# Side-chain swaps in a nanobody against Sphingomonas peptidase S24

The target was peptidase S24 from Sphingomonas: MGIFHRFRVPAPVSPADARSRLDDLASRDKDASLASLSRMLRRRDGYLATFVRDGAPERLERKDRDLLAAYFRVDPFEFGEARDADAAA

The starting nanobody, numbered sequentially along its chain: QVQLVETGGGLVQAGGSLRLSCATSGFTFSNYNMGWYRQAPGKERELVASIFSNGATFYADSVKGRFTISRDNAKNTISLEMNSLKPDDTAVYYCNILDLKDGGKDNWGQGTQVTVSS

Folding the sequences together gives this model.
Amino acid sequence: MGIFHRFRVPAPVSPADARSRLDDLASRDKDASLASLSRMLRRRDGYLATFVRDGAPERLERKDRDLLAAYFRVDPFEFGEARDADAAA
Amino acid sequence: QVQLVETGGGLVQAGGSLRLSCATSGFTFSNYNMGWYRQAPGKERELVASIFSNGATFYADSVKGRFTISRDNAKNTISLEMNSLKPDDTAVYYCNILDLKDGGKDNWGQGTQVTVSS
Repeated sequence: MGIFHRFRVPAPVSPADARSRLDDLASRDKDASLASLSRMLRRRDGYLATFVRDGAPERLERKDRDLLAAYFRVDPFEFGEARDADAAA
Repeated sequence: QVQLVETGGGLVQAGGSLRLSCATSGFTFSNYNMGWYRQAPGKERELVASIFSNGATFYADSVKGRFTISRDNAKNTISLEMNSLKPDDTAVYYCNILDLKDGGKDNWGQGTQVTVSS
């Protein structure tokens, strides 16, 4: 897959699929909620609910994505491509 | 009320090791996700390692492979074993609860200074 430039690289996880994956993992976890996970990220309680429901932000910052992936023991790319937290840096 | 006390910092040469400890009280320790943060002069505090109540761990890329976080629920403590220390690891290290539940806003302790000389 993708060893030749002519082959199409598989599409990354779409923002909608990333949101659905997080929602599914959180709903199945007996100790977490989107609110408690938002607090784990040091963000407001509604942060991840807004991400899941409204797609805002469209993509998670790398540090947030990677911390969530560590909590759920999944590959970070299941939550889509990260946005750069400081794209100007 | 939540209390967090960091110990174990000091001066060490590059390549050396230190073990930090965090004594906690005032909350049901085993229910909370815990982390070590650090703050170098002129920089914002950053998360370097976490240990979750479910046993999973997280490490920032800059410390992965060199630092090990652990918890002891019987003693209500977390620890950070730091190996292969670099001058860039120089900072005040703080422990805290990750998810800021009912324990009030920010309950930062005084921290413990780690200084790594070249």

The structures and effects described here all come from a computer model and, though plausible, have not been checked by experiment.

Design 1. We begin in CDR2 of the starting nanobody, our template, with F52->L. Predicted binding was much weaker. F52 had rested against target M40, L67, A70 and Y71, a largely hydrophobic patch on two helices, and with leucine the model could not place the binder reliably. In this template, the smaller side chain probably left too much of that patch uncovered.

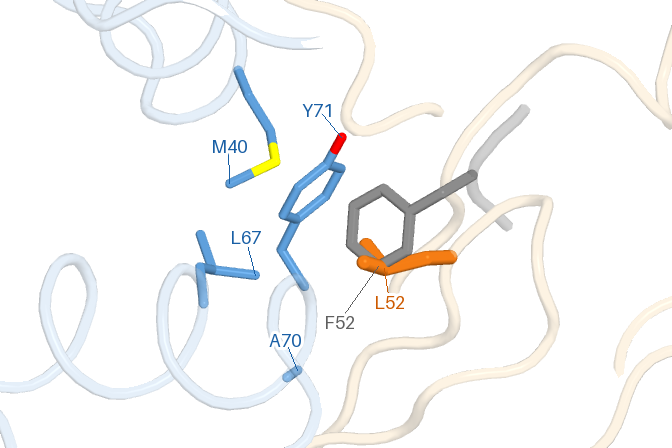
F52->L beside target M40, L67, A70 and Y71, with the old side chain gray, the new one orange and target residues blue. These views use one predicted model apiece and draw its polar contacts as dashes; the discussion ignores those that don't recur across predictions.

Design 2. The nearby swap S50->Q, also in CDR2, was predicted to be very harmful. Serine had only grazed target L67, and the glutamine variant had no dependable binding position. A polar amide may be a poor neighbor for that leucine, though so faint an original contact explains little.

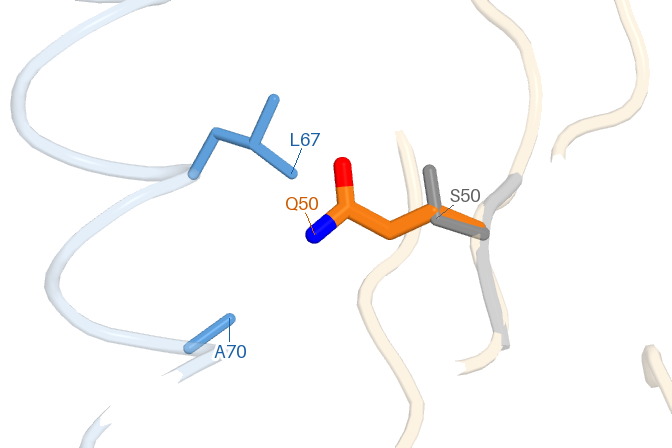
S50->Q laid onto the template's pose, near target L67 and A70.

Design 3. In CDR3, D102->S left predicted binding essentially unchanged. Neither aspartate nor serine kept up a contact with the target, so removing the charge apparently cost nothing here. The template kept D102.

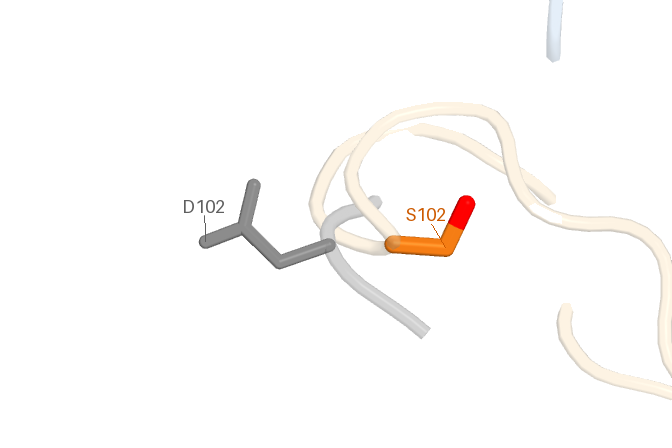
D102->S, with the old binder laid onto the new pose and no target residue near enough to draw.

Design 4. Back in CDR2, A56->Y made predicted binding far weaker. The alanine had sat against R73 in a target loop, and with tyrosine no convincing complex emerged. A long, rigid ring may be too much to fit where a methyl group had been.

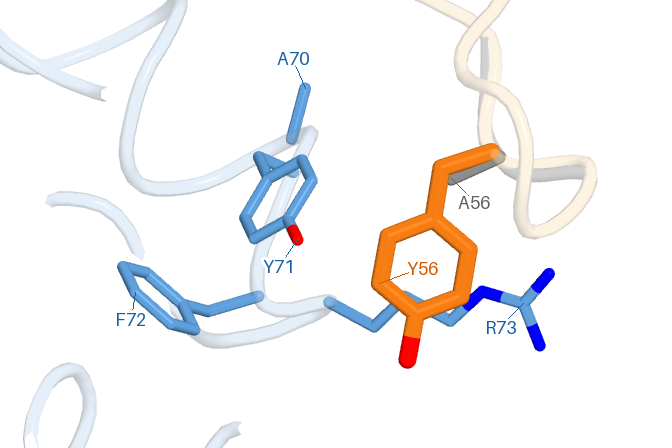
A56->Y laid onto the template's pose, beside target A70, Y71, F72 and R73.

Design 5. Next came two CDR2 swaps together, F52->L and F58->Y, and the pair was predicted to be very harmful. The original rings had jointly covered target M40, D66, L67, A70 and Y71; without them, the binder's placement became uncertain. F52->L had done as much alone, so this told us little about F58->Y.

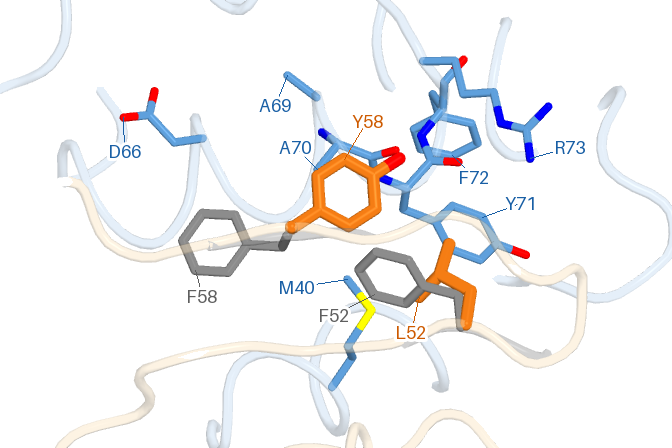
F52->L and F58->Y laid onto the template's pose, with target M40, D66, A70, Y71 and neighbors.

Design 6. With F52->H, predicted binding was much weaker. The model found no trustworthy replacement for the contacts with target M40, L67, A70 and Y71. Histidine keeps a flat ring but is smaller and more polar, which suggests that this patch needed hydrophobic cover more than a ring as such.

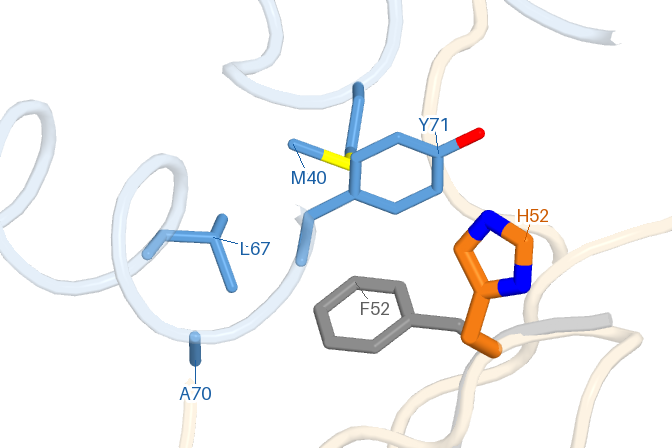
F52->H laid onto the template's pose, with target M40, L67, A70 and Y71.

Design 7. Moving to CDR1, N33->F was predicted to be helpful, and it became the template. Asparagine had just brushed target Y71, whereas phenylalanine settled against target M40, whose flexible, nonpolar side chain suits an aromatic partner. The whole binder shifted as well. Its N31 gained contacts with target D31 and Y71, including a hydrogen bond to Y71, while F58 left target A70 and the I97 backbone lost its hydrogen bond to target R42. The benefit may have come from both the ring and the new seating.

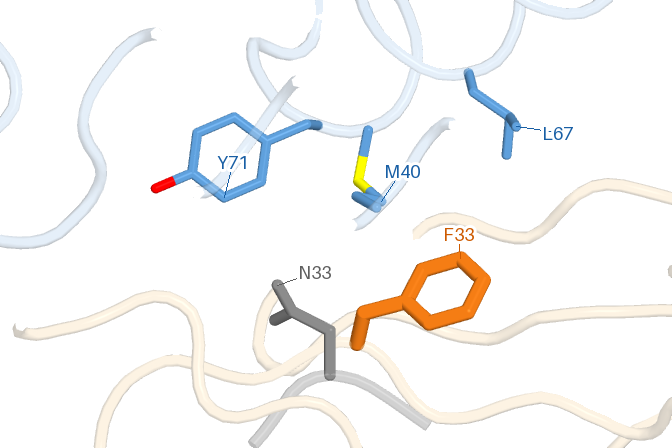
N33->F with target M40, L67 and Y71.

Design 8. On this new template, L100->F and D106->Y in CDR3 together gave much weaker predicted binding. L100 had lain against target M40 and Y71, with its backbone hydrogen-bonded to target S36, and D106 had formed a salt bridge with target R42. The variant could not be docked with any certainty. Losing the charge pair is a plausible cause, but neither swap was tested alone.

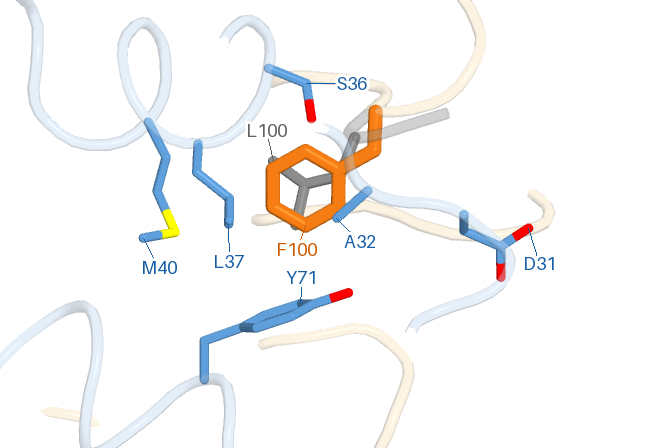
The L100->F swap with target D31, A32, S36, L37, M40 and Y71.

Design 9. Enlarging the CDR1 ring, F33->W, was predicted to be very harmful. Tryptophan still met target M40 and also reached target L67, but binder N31 stopped packing against target Y71, and A56 came away from target A70. The bigger ring seems to have made its extra contact by disturbing the fit around it.

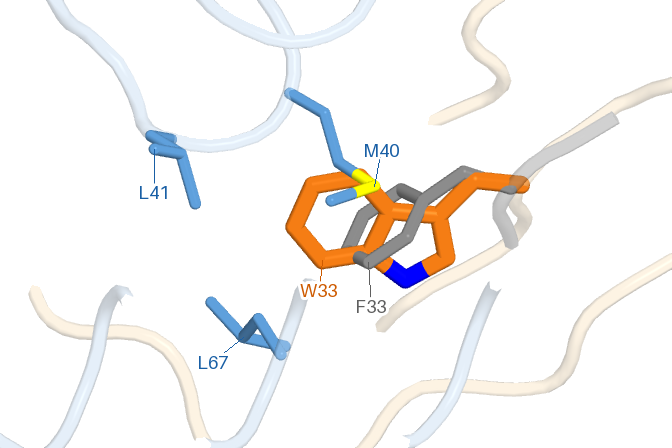
F33->W with target M40, L41 and L67.

Design 10. The CDR3 swap G104->D was predicted to be harmless, though no improvement, and the glycine stayed. Its backbone had hydrogen-bonded to target R39. Aspartate lost that bond and formed no lasting salt bridge, so the bond appeared dispensable.

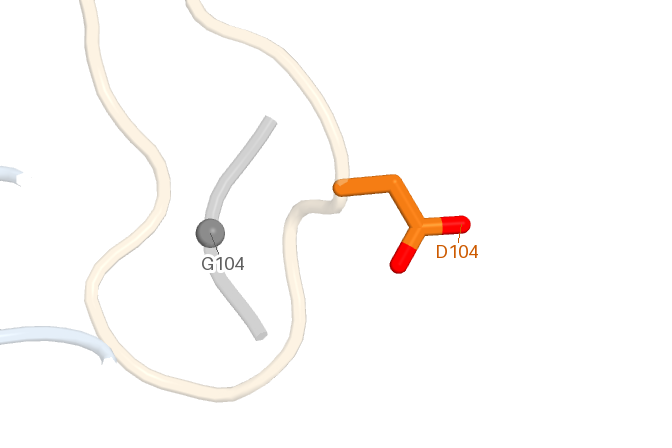
G104->D, with the old binder laid onto the new pose and no target residue within drawing range.

Design 11. For L100->R in CDR3, predicted binding was far weaker. Leucine had supplied nonpolar contact with target M40 and Y71, along with the backbone bond to target S36, and arginine left the model unsure where the binder belonged. A charged group is costly to bury, and probably did not suit this hydrophobic spot.

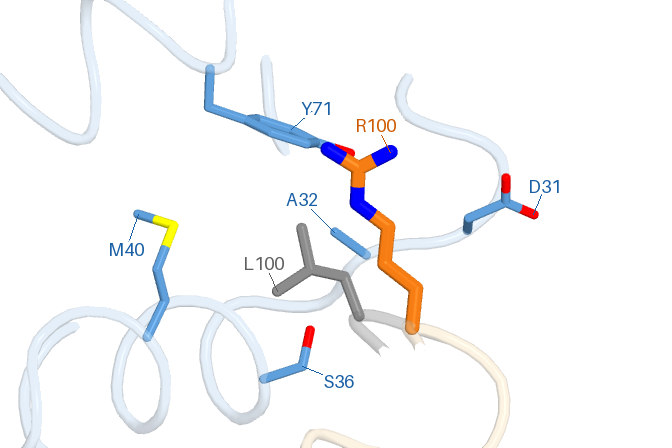
L100->R laid onto the template's pose, with target D31, A32, S36, M40 and Y71.

Design 12. Combining T57->Y in CDR2 with N96->W in CDR3 was predicted to do substantial harm. Position 57 went from a glancing contact with target A70 to nothing steady. N96 had hydrogen-bonded to target R42, whereas tryptophan only skimmed target R39 and M40. Framework Y37 also lost its hydrogen bond to R42, and A56 lost target A70. Depriving the target's arginine of two polar partners may have mattered most, but the swaps were not separated.

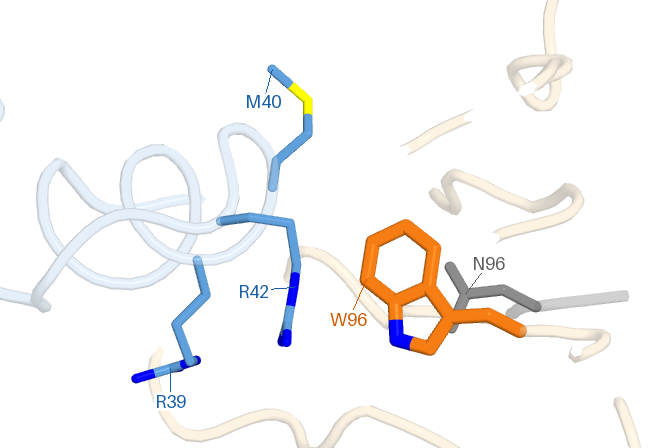
The N96->W swap with target R39, M40 and R42.

Design 13. In CDR1, N31->R made no real difference to predicted binding and was not kept. Arginine stayed against target D31 but gave up the packing and hydrogen bond with target Y71. Binder L100 traded target M40 for A32, A56 left target A70, and G104 lost its bond to target R39. A positive charge near the target's aspartate might have offset these losses, although no salt bridge appeared.

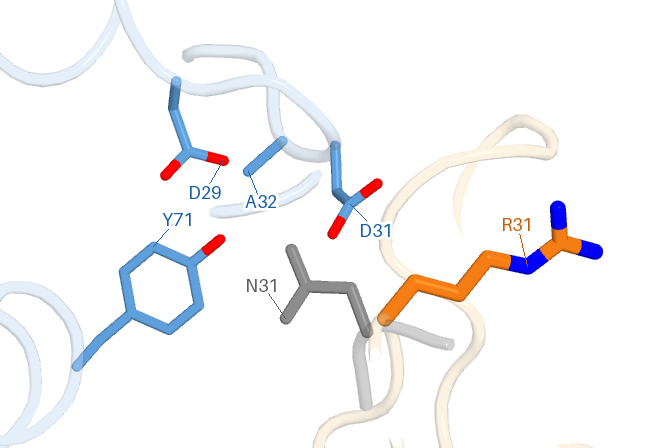
N31->R with target D29, D31, A32 and Y71.

Design 14. At the same position, N31->L weakened predicted binding. Leucine lost target Y71 and hardly reached target D31, and the bond from G104 to target R39 disappeared. Unlike asparagine or arginine, leucine has no polar group to offer this acidic loop, which may explain the difference.

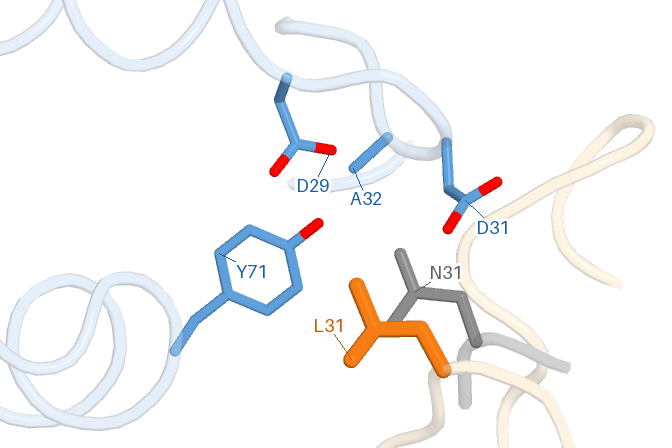
N31->L with target D29, D31, A32 and Y71.

Design 15. The pair A56->I in CDR2 and L100->F in CDR3 was predicted to be harmless, with no gain to carry forward. Isoleucine kept target A70 and added R73. Phenylalanine kept target M40 and Y71 and spread onto A32, S36 and L37, but the backbone hydrogen bond to S36 was gone. Wider packing may simply have balanced that loss. Since F100 was tolerated here, suspicion for design 8 falls more on D106->Y.

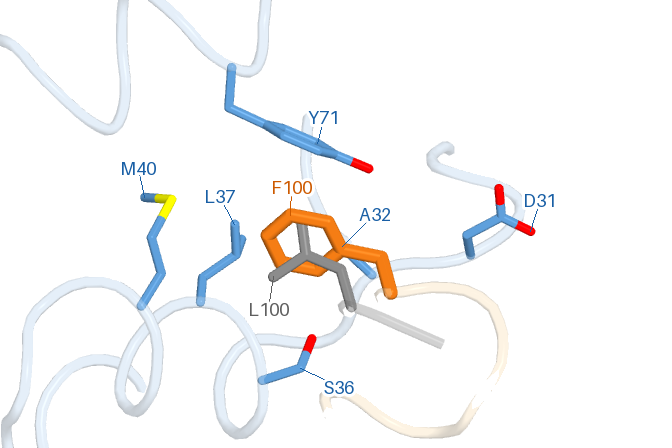
The L100->F swap beside target D31, A32, S36, L37, M40 and Y71.

Design 16. Returning to CDR1, N31->W was predicted to be harmful. Tryptophan leaned on target D31 but lost both interactions with target Y71. Binder L100 picked up target A32, while G104 lost target R39. These contacts resembled those of the arginine variant, so the mostly nonpolar, uncharged ring may again have been a poor match for the acidic loop.

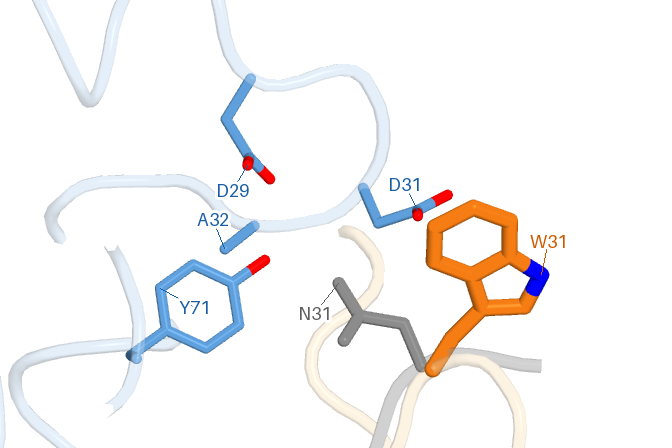
N31->W with target D29, D31, A32 and Y71.

Design 17. With S50->Y in CDR2 and L100->F in CDR3, predicted binding stayed about level, and the template stood. Where serine had grazed target L67, tyrosine packed against target M40 and L67 and hydrogen-bonded to R42, so position 50 could take a large side chain in this setting. F100 kept the backbone bond to target S36 but moved from M40 and Y71 to D31. Binder F33 added target S36, L37 and Y71, while N31 lost target Y71 and N54 stopped packing on target R73. Gains and losses apparently cancelled.

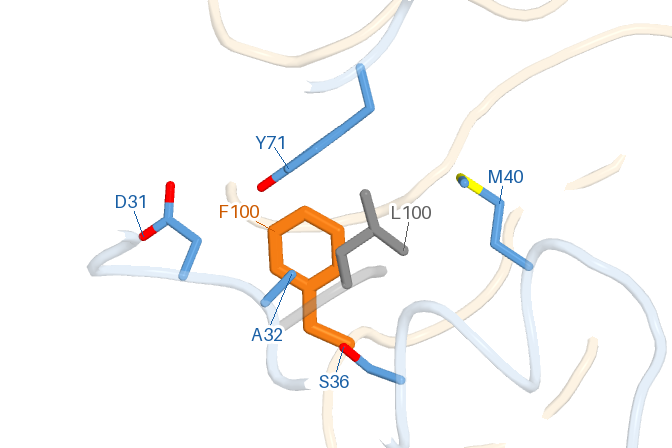
The L100->F swap with target D31, A32, S36, M40 and Y71.

Design 18. We then revisited F52->L in CDR2. Predicted binding was stronger, and this became the template. Leucine kept target A70 and Y71 while giving up M40, and in CDR3, D102 gained packing and a hydrogen bond with target S33. The only difference from design 1 was the binder's F33. With that ring covering target M40, a second ring at 52 was probably unnecessary, and a smaller residue may have let the loops settle better.

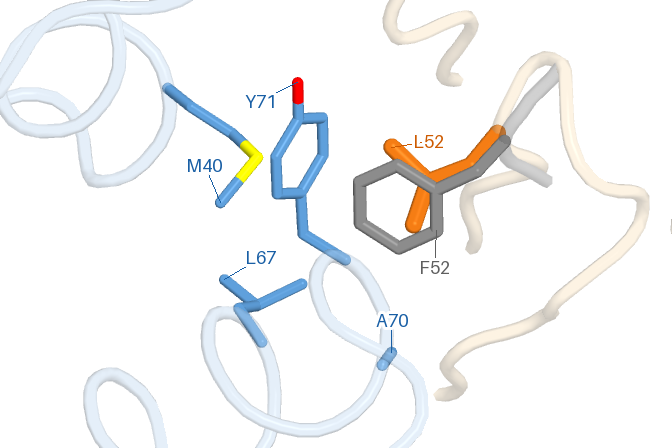
F52->L with target M40, L67, A70 and Y71.

Design 19. Together, F58->Y in CDR2 and K105->T in CDR3 were predicted to be helpful, and both entered the template. Tyrosine retained target K63 and L67 and added D66, a partly charged surface that may suit a ring with a hydroxyl. Lysine had made no steady contact, and threonine lightly touched target R39; removing a positive charge near that arginine could also have helped. We cannot divide the credit between them.

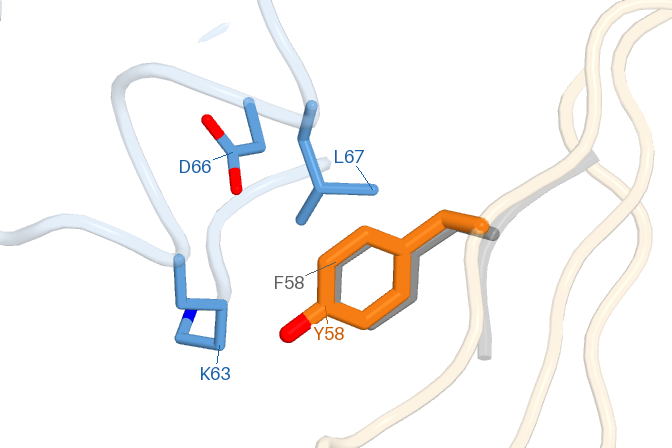
The F58->Y swap with target K63, D66 and L67.

Design 19 was the best overall, with a confidently modelled interface and far stronger predicted binding than the start. It carried N33->F, F52->L, F58->Y and K105->T: QVQLVETGGGLVQAGGSLRLSCATSGFTFSNYFMGWYRQAPGKERELVASILSNGATYYADSVKGRFTISRDNAKNTISLEMNSLKPDDTAVYYCNILDLKDGGTDNWGQGTQVTVSS

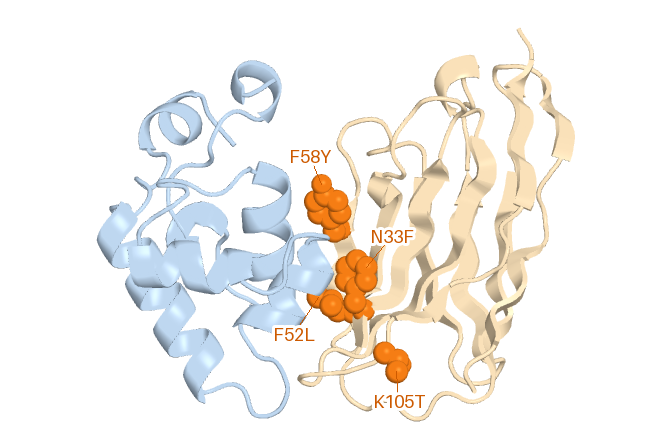
The final complex, with the target pale blue, the binder pale orange and side chains that differ from the start as orange spheres.

So what does this target want? The predictions favor well-fitted hydrophobic cover over its M40, L67, A70 and Y71. Here that came from phenylalanine at binder position 33, leucines at 47, 52, 98 and 100, and an aromatic at 58. Those choices were linked: leucine at 52 was favored only once F33 was present.

Around that core, the predictions favor polar partners. Target R42 was held by a salt bridge from binder D106 and hydrogen bonds from Y37 and N96. Binder N31 met target D31 and Y71, N54 hydrogen-bonded to the target's A70, Y71 and R73, and CDR3 added hydrogen bonds to target D31, S33 and S36. Positions 102 and 104 each tolerated a swap.

The predictions argue against histidine at 52, arginine at 100, glutamine at 50, and leucine or tryptophan at 31. They also disfavor oversized rings, as with tryptophan at 33 or tyrosine at 56, and, less certainly, removing the polar partners of target R42.